# Questions of fit: a binder for a MarR-family regulator, round by round

The target is a DNA-binding transcriptional regulator of the MarR family, from Streptomyces.

Target sequence: MEKERPIGYWLKHLHNLLEDQLETTLADHSVSRRHWQVLNSLAREPHDEAALRTALAPFWEEGAPTLEASLGELTGRGWITQTRGGGPFALTEQGRAVHGALTRQVQRTRAQVLTGVSPDQYTDVVRTLAAMARNVEQALTEGRPEPV

Starting binder sequence: MDIEDVESFDDLVELVREYLGDEIAELLDVMADSDSDDALDLLSNLSDDQISDIIDLFVDLARNIDEFGFLEVVEGYSPEEQLVIFVKLFAAEE

Backbone model:
């Protein structure tokens, strides 16, 4: 039954399931996906707001809370701090502990998603989806040509 | 060669050669055409530090070439499996 459903069904369904699963995993700490993205970025290194905005721009969804609002909430929880004079944000000790706990929980969840999926299967799926996306992008561009 | 200069898999291999040496560069080249089991066997002789160094370089490259979505789900694999996936996907990119 399930293998009879078309690719578009599975693409939308899996996307929604992964989003729901991540949100459920993060909910134990009252953390949104946006908070998670900010914490991940700051766990690698401190960033000022401009750097965070640039790094997160590809992932920002319309209607999501602003980056400024998210930074304010994380600061208010004591998880991040900002160097005076509008300098970079960094994780506090408490923020690092929360991020570590969330990271371990997310990793366990991702390992479950990958049950029975070999690295070769994963690679093949990604290659196939990327090829289809490129074909569609090319077709849309040829229908609406623009100068470089 | 700087990370910003990497545009192809051949460029990646040469960057790895410069930073990590000939042996690792040739290993990545062979892994690209191997199935995952064979690629994992090739990695079995590397130390944990060598694996970490290669992965760190690939993460930097992925950010530089905008591959963030790939990294989040793949973190459920072991570091060696992640490296195999990185190599194979990069070799397939245009």
């Amino acid at each position: 039954m399930e293998k009879e459903r078309p690719i578009g069904y599975w693409l939308k369904h899996l996307h929604n399931l992964l989003e729901d699963q991540l949100e459920t995993t993060l909910a134990d700490h009252s953390v949104s996906r946006r908070h998670w993205q900010v914490l991940n970025s700051l766990a690698r290194e401190p960033h000022d707001e401009a750097a965070l905005r640039t790094a997160l721009a590809p992932f920002w969804e319309e209607g999501a809370p602003t980056l400024e609002a998210s930074l304010g909430e994380l600061t208010g929880r004591g998880w991040i701090t900002q160097t005076r004079g509008g300098g970079p944000f960094a994780l506090t000790e408490q923020g690092r502990a929360v991020h570590g706990a969330l990271t371990r929980q997310v990793q366990r969840t991702r390992a479950q998603v990958l049950t029975g999926v070999s690295p070769d299967q994963y690679t093949d799926v990604v290659r196939t989806l990327a090829a289809m996306a490129r074909n569609v992008e090319q077709a849309l561009t040829e229908g609406r040509p623009e100068p470089v | 060669m700087d990370i910003e200069d990497v545009e192809s898999f051949d460029d990646l291999v040469e960057l790895v050669r410069e930073y990590l040496g000939d042996e690792i560069a040739e290993l990545l080249d062979v892994m690209a055409d191997s199935d995952s089991d064979d690629a994992l066997d090739l990695l079995s002789n590397l130390s944990d530090d060598q694996i970490s160094d290669i992965i760190d370089l690939f993460v930097d490259l992925a950010r530089n070439i905008d591959e963030f979505g790939f990294l989040e789900v793949v973190e459920g694999y072991s570091p060696e499996e992640q490296l195999v996936i990185f190599v194979k996907l990069f070799a397939a990119e245009e």

Every structure and every binding outcome described here is computed, not measured.

## 1. Tyrosine 77 to tryptophan

Tyr77 sits in the binder's loop between helices 5 and 6. It lies against the target's Leu114, Ser118, Pro119 and Tyr122, and its side chain hydrogen-bonds to the backbone of the target's Val117 and Ser118. Does changing tyrosine 77 to tryptophan do anything to predicted binding at all?

Result: Yes, it weakens predicted binding, and by a large margin. The working design stays as it was. The model finds no dependable placement for the variant, so its contacts cannot be read. One possible reason is that the larger tryptophan does not suit a spot already filled by tyrosine.

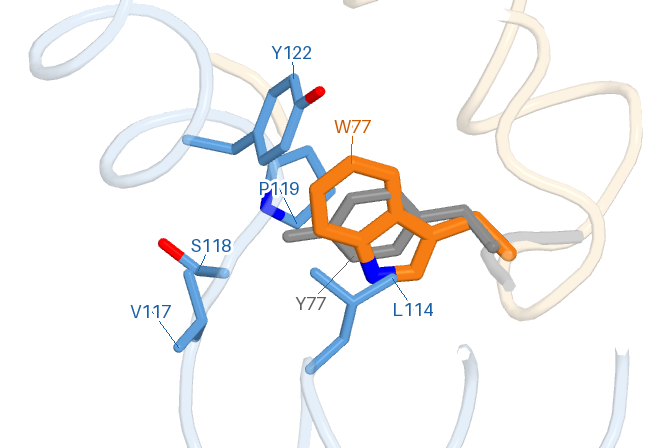
Tyrosine 77 to tryptophan, laid onto the earlier design's pose, with the old side chain in gray, the new one in orange and the target's Leu114, Val117, Ser118, Pro119 and Tyr122 in blue. These views use one predicted model apiece and draw its polar contacts as dashes; a bond that most other predictions lack is treated as absent in the text.

## 2. Glutamate 75 to methionine

Glu75, on binder helix 5, makes only slight contact with the target's Gln107 and Arg110. Is predicted binding to the target diminished when glutamate 75 becomes methionine?

Result: No; predicted binding is enhanced, and the variant becomes the working design. Met75 now rests against the target's Val106 and Gln107. The likely reason is that a nonpolar side chain makes better use of the surface beside Val106 than a charged one that was hardly engaged.

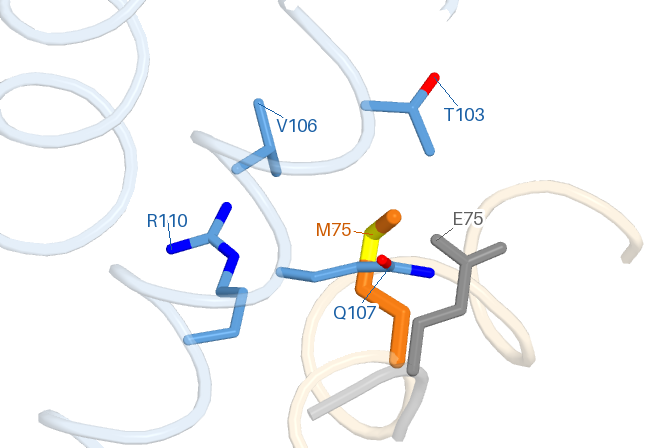
Glutamate 75 to methionine, with the target's Thr103, Val106, Gln107 and Arg110.

## 3. Leucine 89 to serine

Leu89, on binder helix 6, nestles against the target's Thr123 and Val126. Is the leucine 89 to serine variant worth synthesizing if the goal is stronger predicted binding?

Result: No, it is predicted to bind less well, so the working design is unchanged. Ser89 keeps only a faint contact with the target's Thr123, and the binder's neighboring Ala92 loses its contact with the target's Arg127. Serine is small and polar, and probably gives up the nonpolar contact that leucine made with Val126.

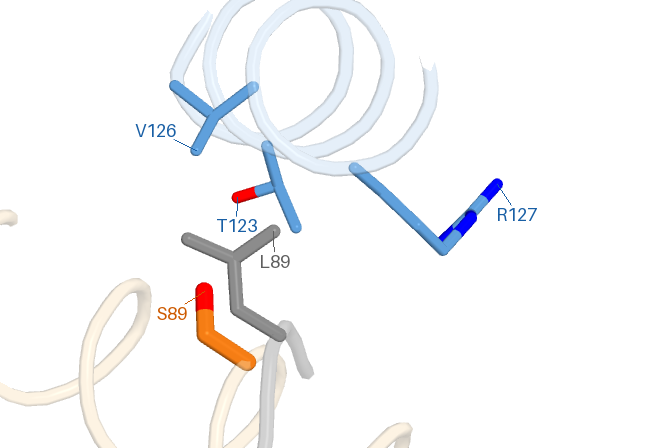
Leucine 89 to serine, with the target's Thr123, Val126 and Arg127.

## 4. Glutamate 72 to tryptophan

Glu72, on binder helix 5, forms a salt bridge with the target's Arg110. For the glutamate 72 to tryptophan variant, which way does predicted binding to the target move?

Result: Downward: predicted binding deteriorates, and the substitution is not carried forward. Trp72 only grazes the target's Arg110. The probable cause is the lost charge pairing, since tryptophan has no negative charge to offer an arginine.

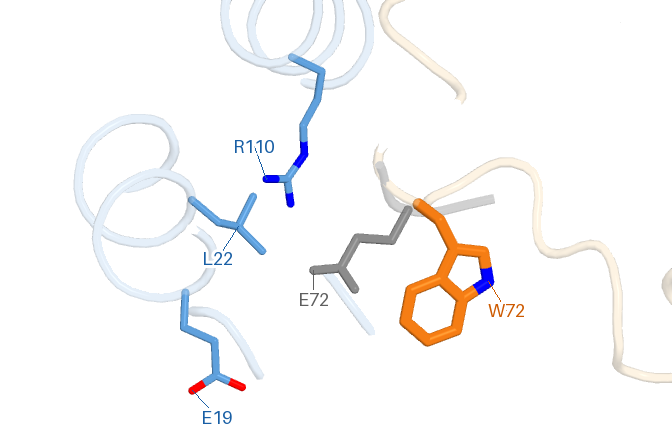
Glutamate 72 to tryptophan, with the target's Glu19, Leu22 and Arg110.

## 5. Phenylalanine 68 to alanine

Phe68, on the binder's helix 5, sits against the target's Phe59, one aromatic residue beside another. Is the phenylalanine 68 to alanine variant predicted to be better, worse or the same as the working design for binding the target?

Result: Worse, by prediction, and the working design stands. Ala68 still reaches the target's Phe59, but with a much smaller side chain. The loss probably reflects how little nonpolar surface alanine can offer there.

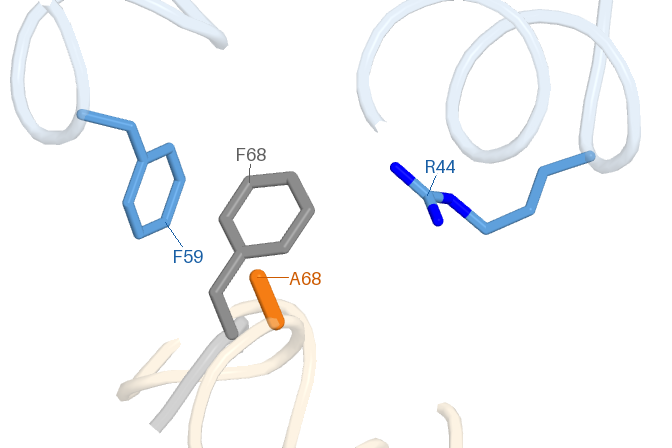
Phenylalanine 68 to alanine, with the target's Arg44 and Phe59.

## 6. Leucine 89 to asparagine

This round returns to Leu89, which still lies against the target's Thr123 and Val126 in the working design. Does changing leucine 89 to asparagine do anything to predicted binding at all?

Result: Yes, it weakens predicted binding greatly, and the working design is kept. No trustworthy placement emerges, so there are no new contacts to interpret. Asparagine is polar, like the serine tried earlier, and is probably a poor replacement for leucine beside Val126.

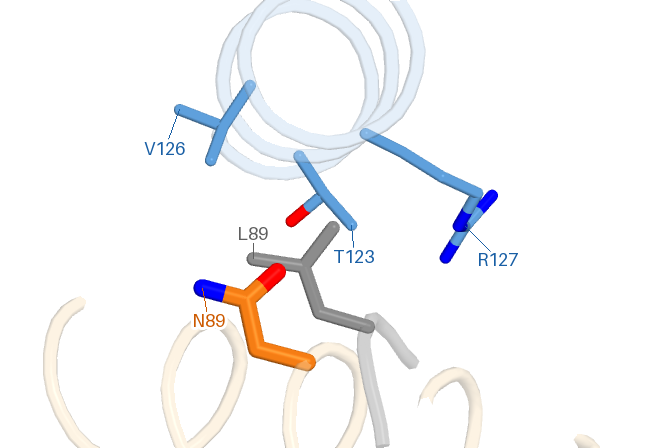
Leucine 89 to asparagine, with the target's Thr123, Val126 and Arg127.

## 7. Alanine 92 to tyrosine

Ala92, near the end of binder helix 6, touches the target's Arg127. Is predicted binding to the target diminished in the alanine 92 to tyrosine variant?

Result: No, predicted binding is undiminished, but it is not improved either, so the substitution is not adopted. Tyr92 contacts the same Arg127. Elsewhere, the binder's Asp35 comes close to the target's Asp120, placing two negative charges near each other. That may offset any benefit from the larger side chain, though the contacts do not settle the matter.

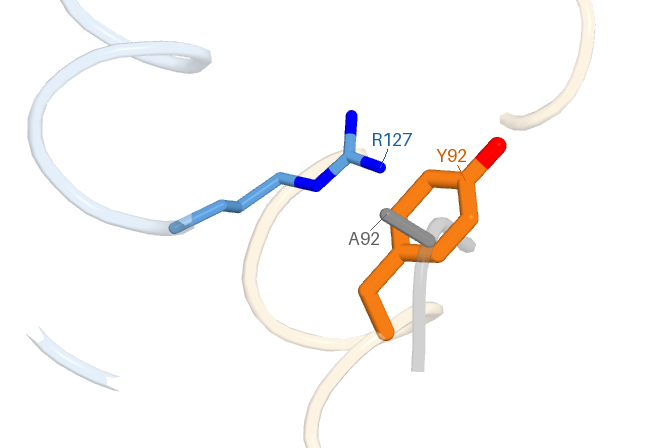
Alanine 92 to tyrosine, with the target's Arg127.

## 8. Phenylalanine 68 to histidine

Phe68 again, in contact with the target's Phe59. Is the phenylalanine 68 to histidine variant worth synthesizing if the goal is stronger predicted binding?

Result: No, it is predicted to bind less well, and the working design remains. His68 loses Phe59 and only brushes the target's Ala55. Histidine is aromatic but more polar than phenylalanine, which probably suits this nonpolar contact less well.

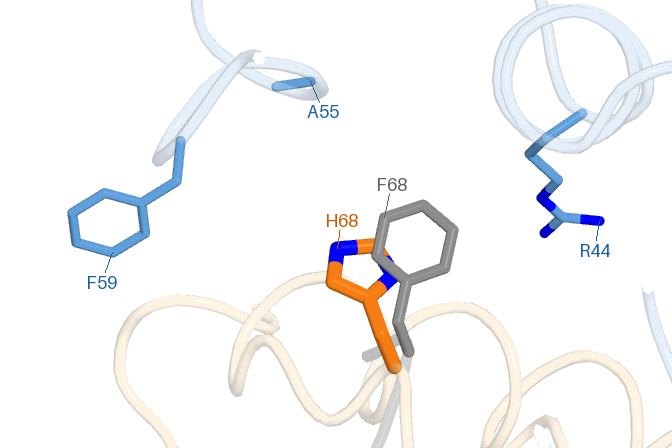
Phenylalanine 68 to histidine, with the target's Arg44, Ala55 and Phe59.

## 9. Lysine 88 to tyrosine

Lys88, on binder helix 6, forms a salt bridge with the target's Asp120. Its backbone hydrogen-bonds to the target's Arg127, whose like charge also lies close by. For the lysine 88 to tyrosine variant, which way does predicted binding to the target move?

Result: Downward: predicted binding declines, and lysine stays in the working design. Tyr88 keeps the backbone hydrogen bond and gains contact with the target's Thr123, while the binder's Phe68 reaches the target's Ser41. The salt bridge to Asp120 is gone, and its loss probably outweighs these gains and the relief of the like charges.

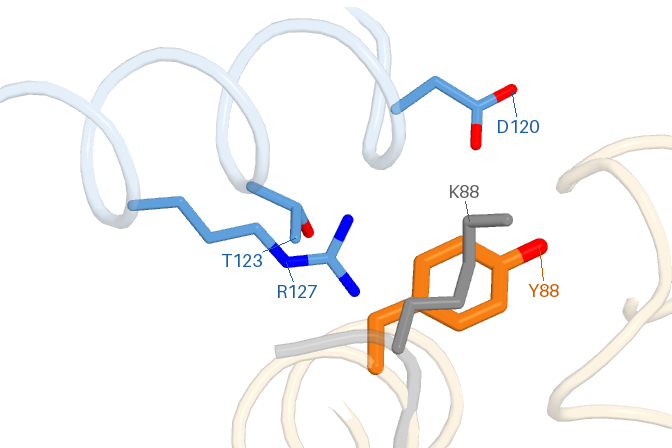
Lysine 88 to tyrosine, with the target's Asp120, Thr123 and Arg127.

## 10. Tyrosine 77 to arginine, isoleucine 85 to leucine, leucine 89 to tyrosine

Three substitutions arrive together. Tyr77 has the contacts and side-chain hydrogen bonds described in the first round. Ile85, on helix 6, lies against the target's Pro119 and Tyr122, and Leu89 against Thr123 and Val126. Is this triple variant predicted to be better, worse or the same as the working design for binding the target?

Result: Worse, and by a wide margin in the prediction; none of the three is carried forward. The model gives no reliable placement for any of the new side chains. The round cannot say which substitution does the harm, though all three alter positions that were in contact with the target.

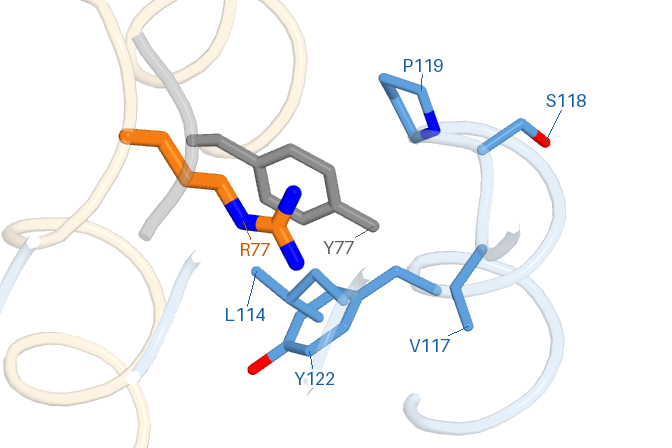
Tyrosine 77 to arginine, laid onto the earlier design's pose, with the target's Leu114, Val117, Ser118, Pro119 and Tyr122.

## 11. Serine 36 to alanine, valine 59 to glutamine, arginine 63 to tyrosine

Ser36, on binder helix 3, touches the target's Pro119 and hydrogen-bonds to Asp120 through both backbone and side chain. Val59, on helix 4, has no steady target contact. Arg63, also on helix 4, sits near the target's Arg44, positive beside positive. Does making these three substitutions together do anything to predicted binding at all?

Result: Yes, it strengthens predicted binding, and all three enter the working design. Ala36 keeps its backbone hydrogen bond to Asp120, Gln59 still has no steady contact, and Tyr63 lies against Arg44. The binder's Asp35 now sits near the target's Asp120, an unfavorable pairing. Removing the like charges at position 63 may contribute to the gain, but the three effects are not separated.

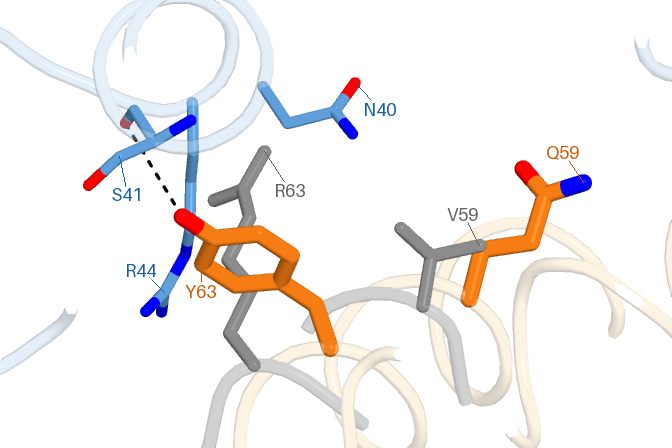
Arginine 63 to tyrosine and valine 59 to glutamine, with the old binder laid onto the new pose and the target's Asn40, Ser41 and Arg44.

## 12. Glycine 69 to glutamate

Gly69, on binder helix 5, has no steady contact with the target. Is predicted binding to the target diminished in the glycine 69 to glutamate variant?

Result: No, predicted binding is about the same, and the working design keeps its glycine. Glu69 makes no steady contact either, though the neighboring Phe68 now touches the target's Ala55. A side chain that does not engage the target would be expected to matter little.

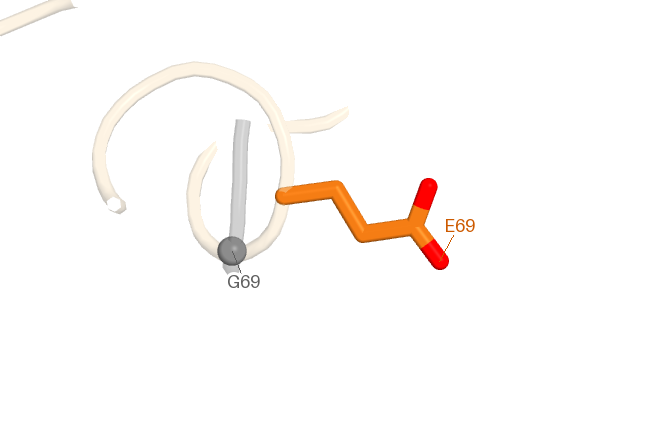
Glycine 69 to glutamate, with no target residue close enough to be drawn.

## 13. Phenylalanine 68 to leucine, tyrosine 77 to tryptophan, leucine 89 to phenylalanine

In the working design, Phe68 now touches the target's Gln37 and Phe59. Tyr77 retains its contacts and side-chain hydrogen bonds, and Leu89 still meets Thr123 and Val126. Is this triple variant worth synthesizing if the goal is stronger predicted binding?

Result: No, it is predicted to bind far less well, and the working design is unchanged. Leu68 has no steady contact. Trp77 touches Leu114, Val117, Ser118, Pro119 and Tyr122 but loses the hydrogen bonds, while Phe89 reaches Tyr122, Thr123 and Val126. Other binder residues shift too: Ala36, Met75 and Ile85 gain contacts with Asp120, Thr103 and Thr123 respectively, while Val74 loses Tyr122. The missing hydrogen bonds and the idle position 68 may both contribute, but their shares cannot be told apart.

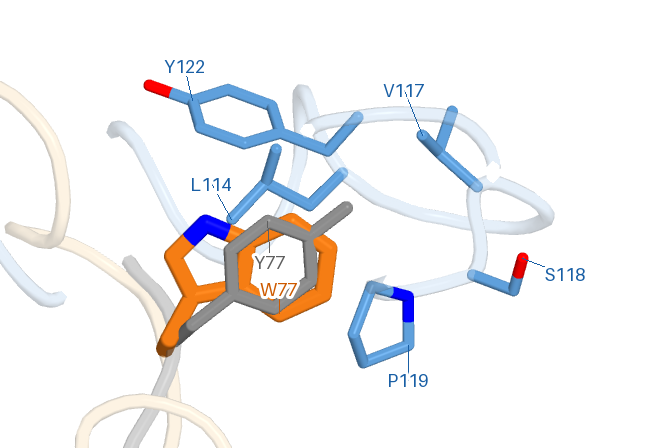
Tyrosine 77 to tryptophan, with the target's Leu114, Val117, Ser118, Pro119 and Tyr122.

## 14. Leucine 89 to methionine

Leu89 is now replaced alone, by another nonpolar residue; the leucine contacts the target's Thr123 and Val126. For the leucine 89 to methionine variant, which way does predicted binding to the target move?

Result: Sharply downward in the prediction, so leucine is retained. Met89 still meets Val126 but no longer Thr123. Leucine's particular shape may matter here as well as its nonpolar character, although one lost contact hardly explains so large a drop.

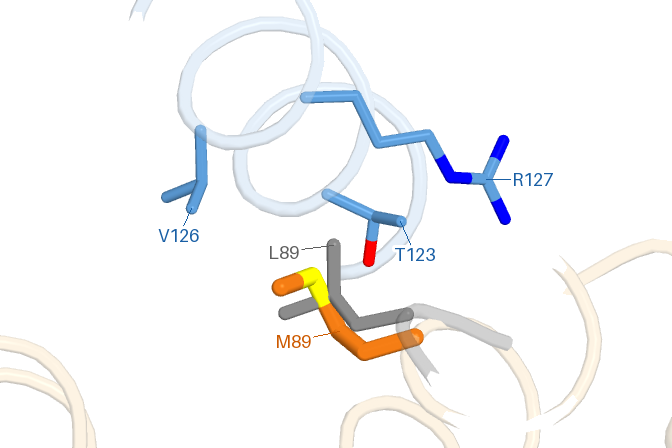
Leucine 89 to methionine, with the target's Thr123, Val126 and Arg127.

## 15. Leucine 89 to glutamate

The same leucine, with the same contacts to Thr123 and Val126, is now exchanged for a charged residue. Is the leucine 89 to glutamate variant predicted to be better, worse or the same as the working design for binding the target?

Result: Much worse, by prediction, and the working design stands. Glu89 keeps contact with Val126 but not Thr123. Farther away, the binder's Tyr63 loses Arg44 and its Phe68 loses Phe59. A negative charge is probably unwelcome against the nonpolar Val126.

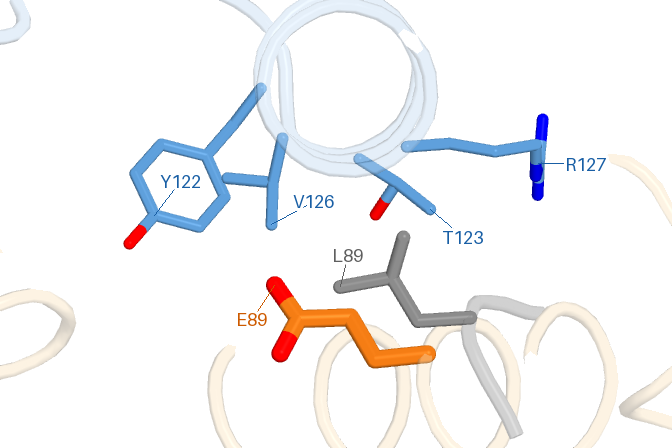
Leucine 89 to glutamate, with the target's Tyr122, Thr123, Val126 and Arg127.

## 16. Valine 73 to glutamate

Val73, on binder helix 5, lies against the target's Leu18, Arg110 and Tyr122. Does changing valine 73 to glutamate do anything to predicted binding at all?

Result: Yes, it strengthens predicted binding, and the variant becomes the working design. Glu73 has only light contact with Arg110, Leu114 and Tyr122. The binder's Met75 gains Thr103, while its Phe68 loses Phe59. A negative charge near Arg110 may help, but the contacts as a whole do not clearly explain the gain.

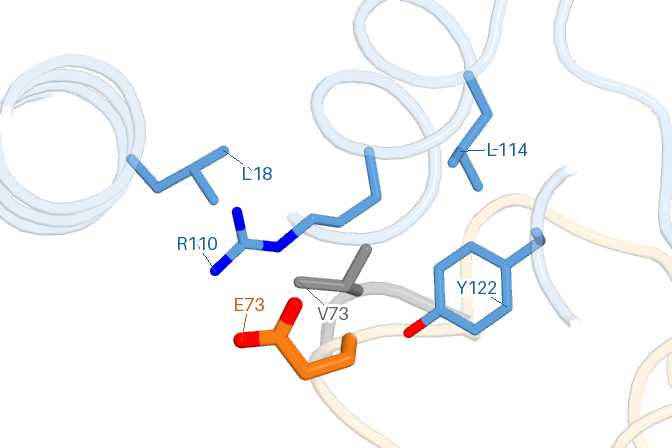
Valine 73 to glutamate, with the target's Leu18, Arg110, Leu114 and Tyr122.

## 17. Tyrosine 77 to phenylalanine

Tyr77 still touches Leu114, Ser118, Pro119 and Tyr122 and hydrogen-bonds to the backbone of Val117 and Ser118. Phenylalanine keeps the ring but drops the hydroxyl. Is predicted binding to the target diminished in the tyrosine 77 to phenylalanine variant?

Result: Yes, predicted binding is diminished, and tyrosine stays. Phe77 touches the same four residues, but the side-chain hydrogen bonds are gone. On helix 5, Glu72 also loses its backbone hydrogen bond to Arg110, and Met75 its contact with that residue. The missing hydroxyl is the likeliest root of the loss.

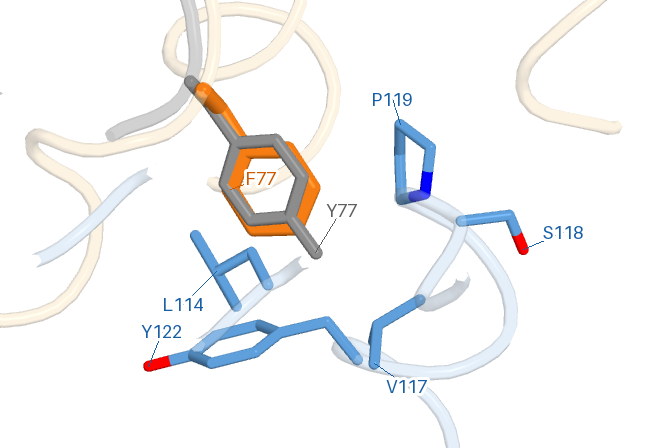
Tyrosine 77 to phenylalanine, with the target's Leu114, Val117, Ser118, Pro119 and Tyr122.

## 18. Asparagine 64 to arginine, valine 74 to isoleucine, tyrosine 77 to phenylalanine

Asn64, on binder helix 4, has no steady target contact. Val74, on helix 5, lies against the target's Tyr122, and Tyr77 has the same contacts and hydrogen bonds as in the previous round. Is this triple variant worth synthesizing if the goal is stronger predicted binding?

Result: No, it is predicted to bind less well, and none of the three is adopted. Arg64 makes no steady contact, Ile74 still meets Tyr122, and Phe77 keeps its ring contacts without the hydrogen bonds. The binder's Glu67 loses Ala55, Phe68 loses Trp36, and Glu72 loses its backbone hydrogen bond to Arg110. The lost hydroxyl at 77 probably contributes, as it was also missing in the previous round; the other two substitutions evidently do not make up for it.

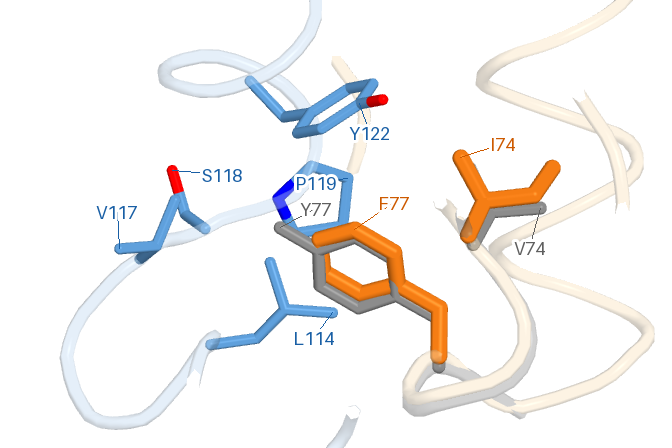
Tyrosine 77 to phenylalanine and valine 74 to isoleucine, with the target's Leu114, Val117, Ser118, Pro119 and Tyr122.

## The final design

The overall best is the working design from round 16. It carries serine 36 to alanine, valine 59 to glutamine, arginine 63 to tyrosine, valine 73 to glutamate and glutamate 75 to methionine, and is predicted to bind far better than the start.

Final binder sequence: MDIEDVESFDDLVELVREYLGDEIAELLDVMADSDADDALDLLSNLSDDQISDIIDLFQDLAYNIDEFGFLEEVMGYSPEEQLVIFVKLFAAEE

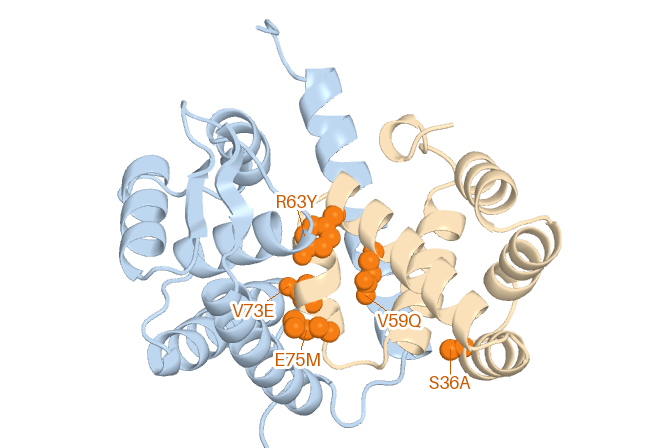
The whole final complex, with the target in pale blue, the binder in pale orange and the side chains that differ from the start as orange spheres.

## What this target wants from a binder

The predictions favor a tyrosine at binder position 77, where its ring meets the target's Leu114, Pro119 and Tyr122 and its side chain hydrogen-bonds to the backbone of Val117 and Ser118. Phenylalanine keeps the ring yet loses ground, and tryptophan does badly both alone and in combination.

Position 89 favors leucine, against Thr123 and Val126. Serine, asparagine, methionine and glutamate are all predicted to be worse there; tyrosine and phenylalanine appeared only in losing combinations, so their own effects remain open.

Charge should answer charge. Glutamate 72 suits the target's Arg110, and in the final model also Arg33, while lysine 88 suits Asp120. The one uncharged replacement tried at each position is predicted to cost binding. Near Arg44, the final model has Asp60 in a salt bridge and Tyr63 in contact, which favors avoiding a positive charge at 63, though that change was tested only alongside two others.

Position 68 favors phenylalanine over alanine or histidine, even though its exact partners shift from model to model. Position 75 favors nonpolar methionine beside Val106. Glutamate at 73 is also favored, for reasons the contacts leave uncertain. Positions 69 and 92 tolerated the single changes tried, with no predicted gain.

By these predictions, the main things to avoid are polar or charged side chains at 89, loss of the hydroxyl at 77, and loss of the charged partners for Arg110 and Asp120.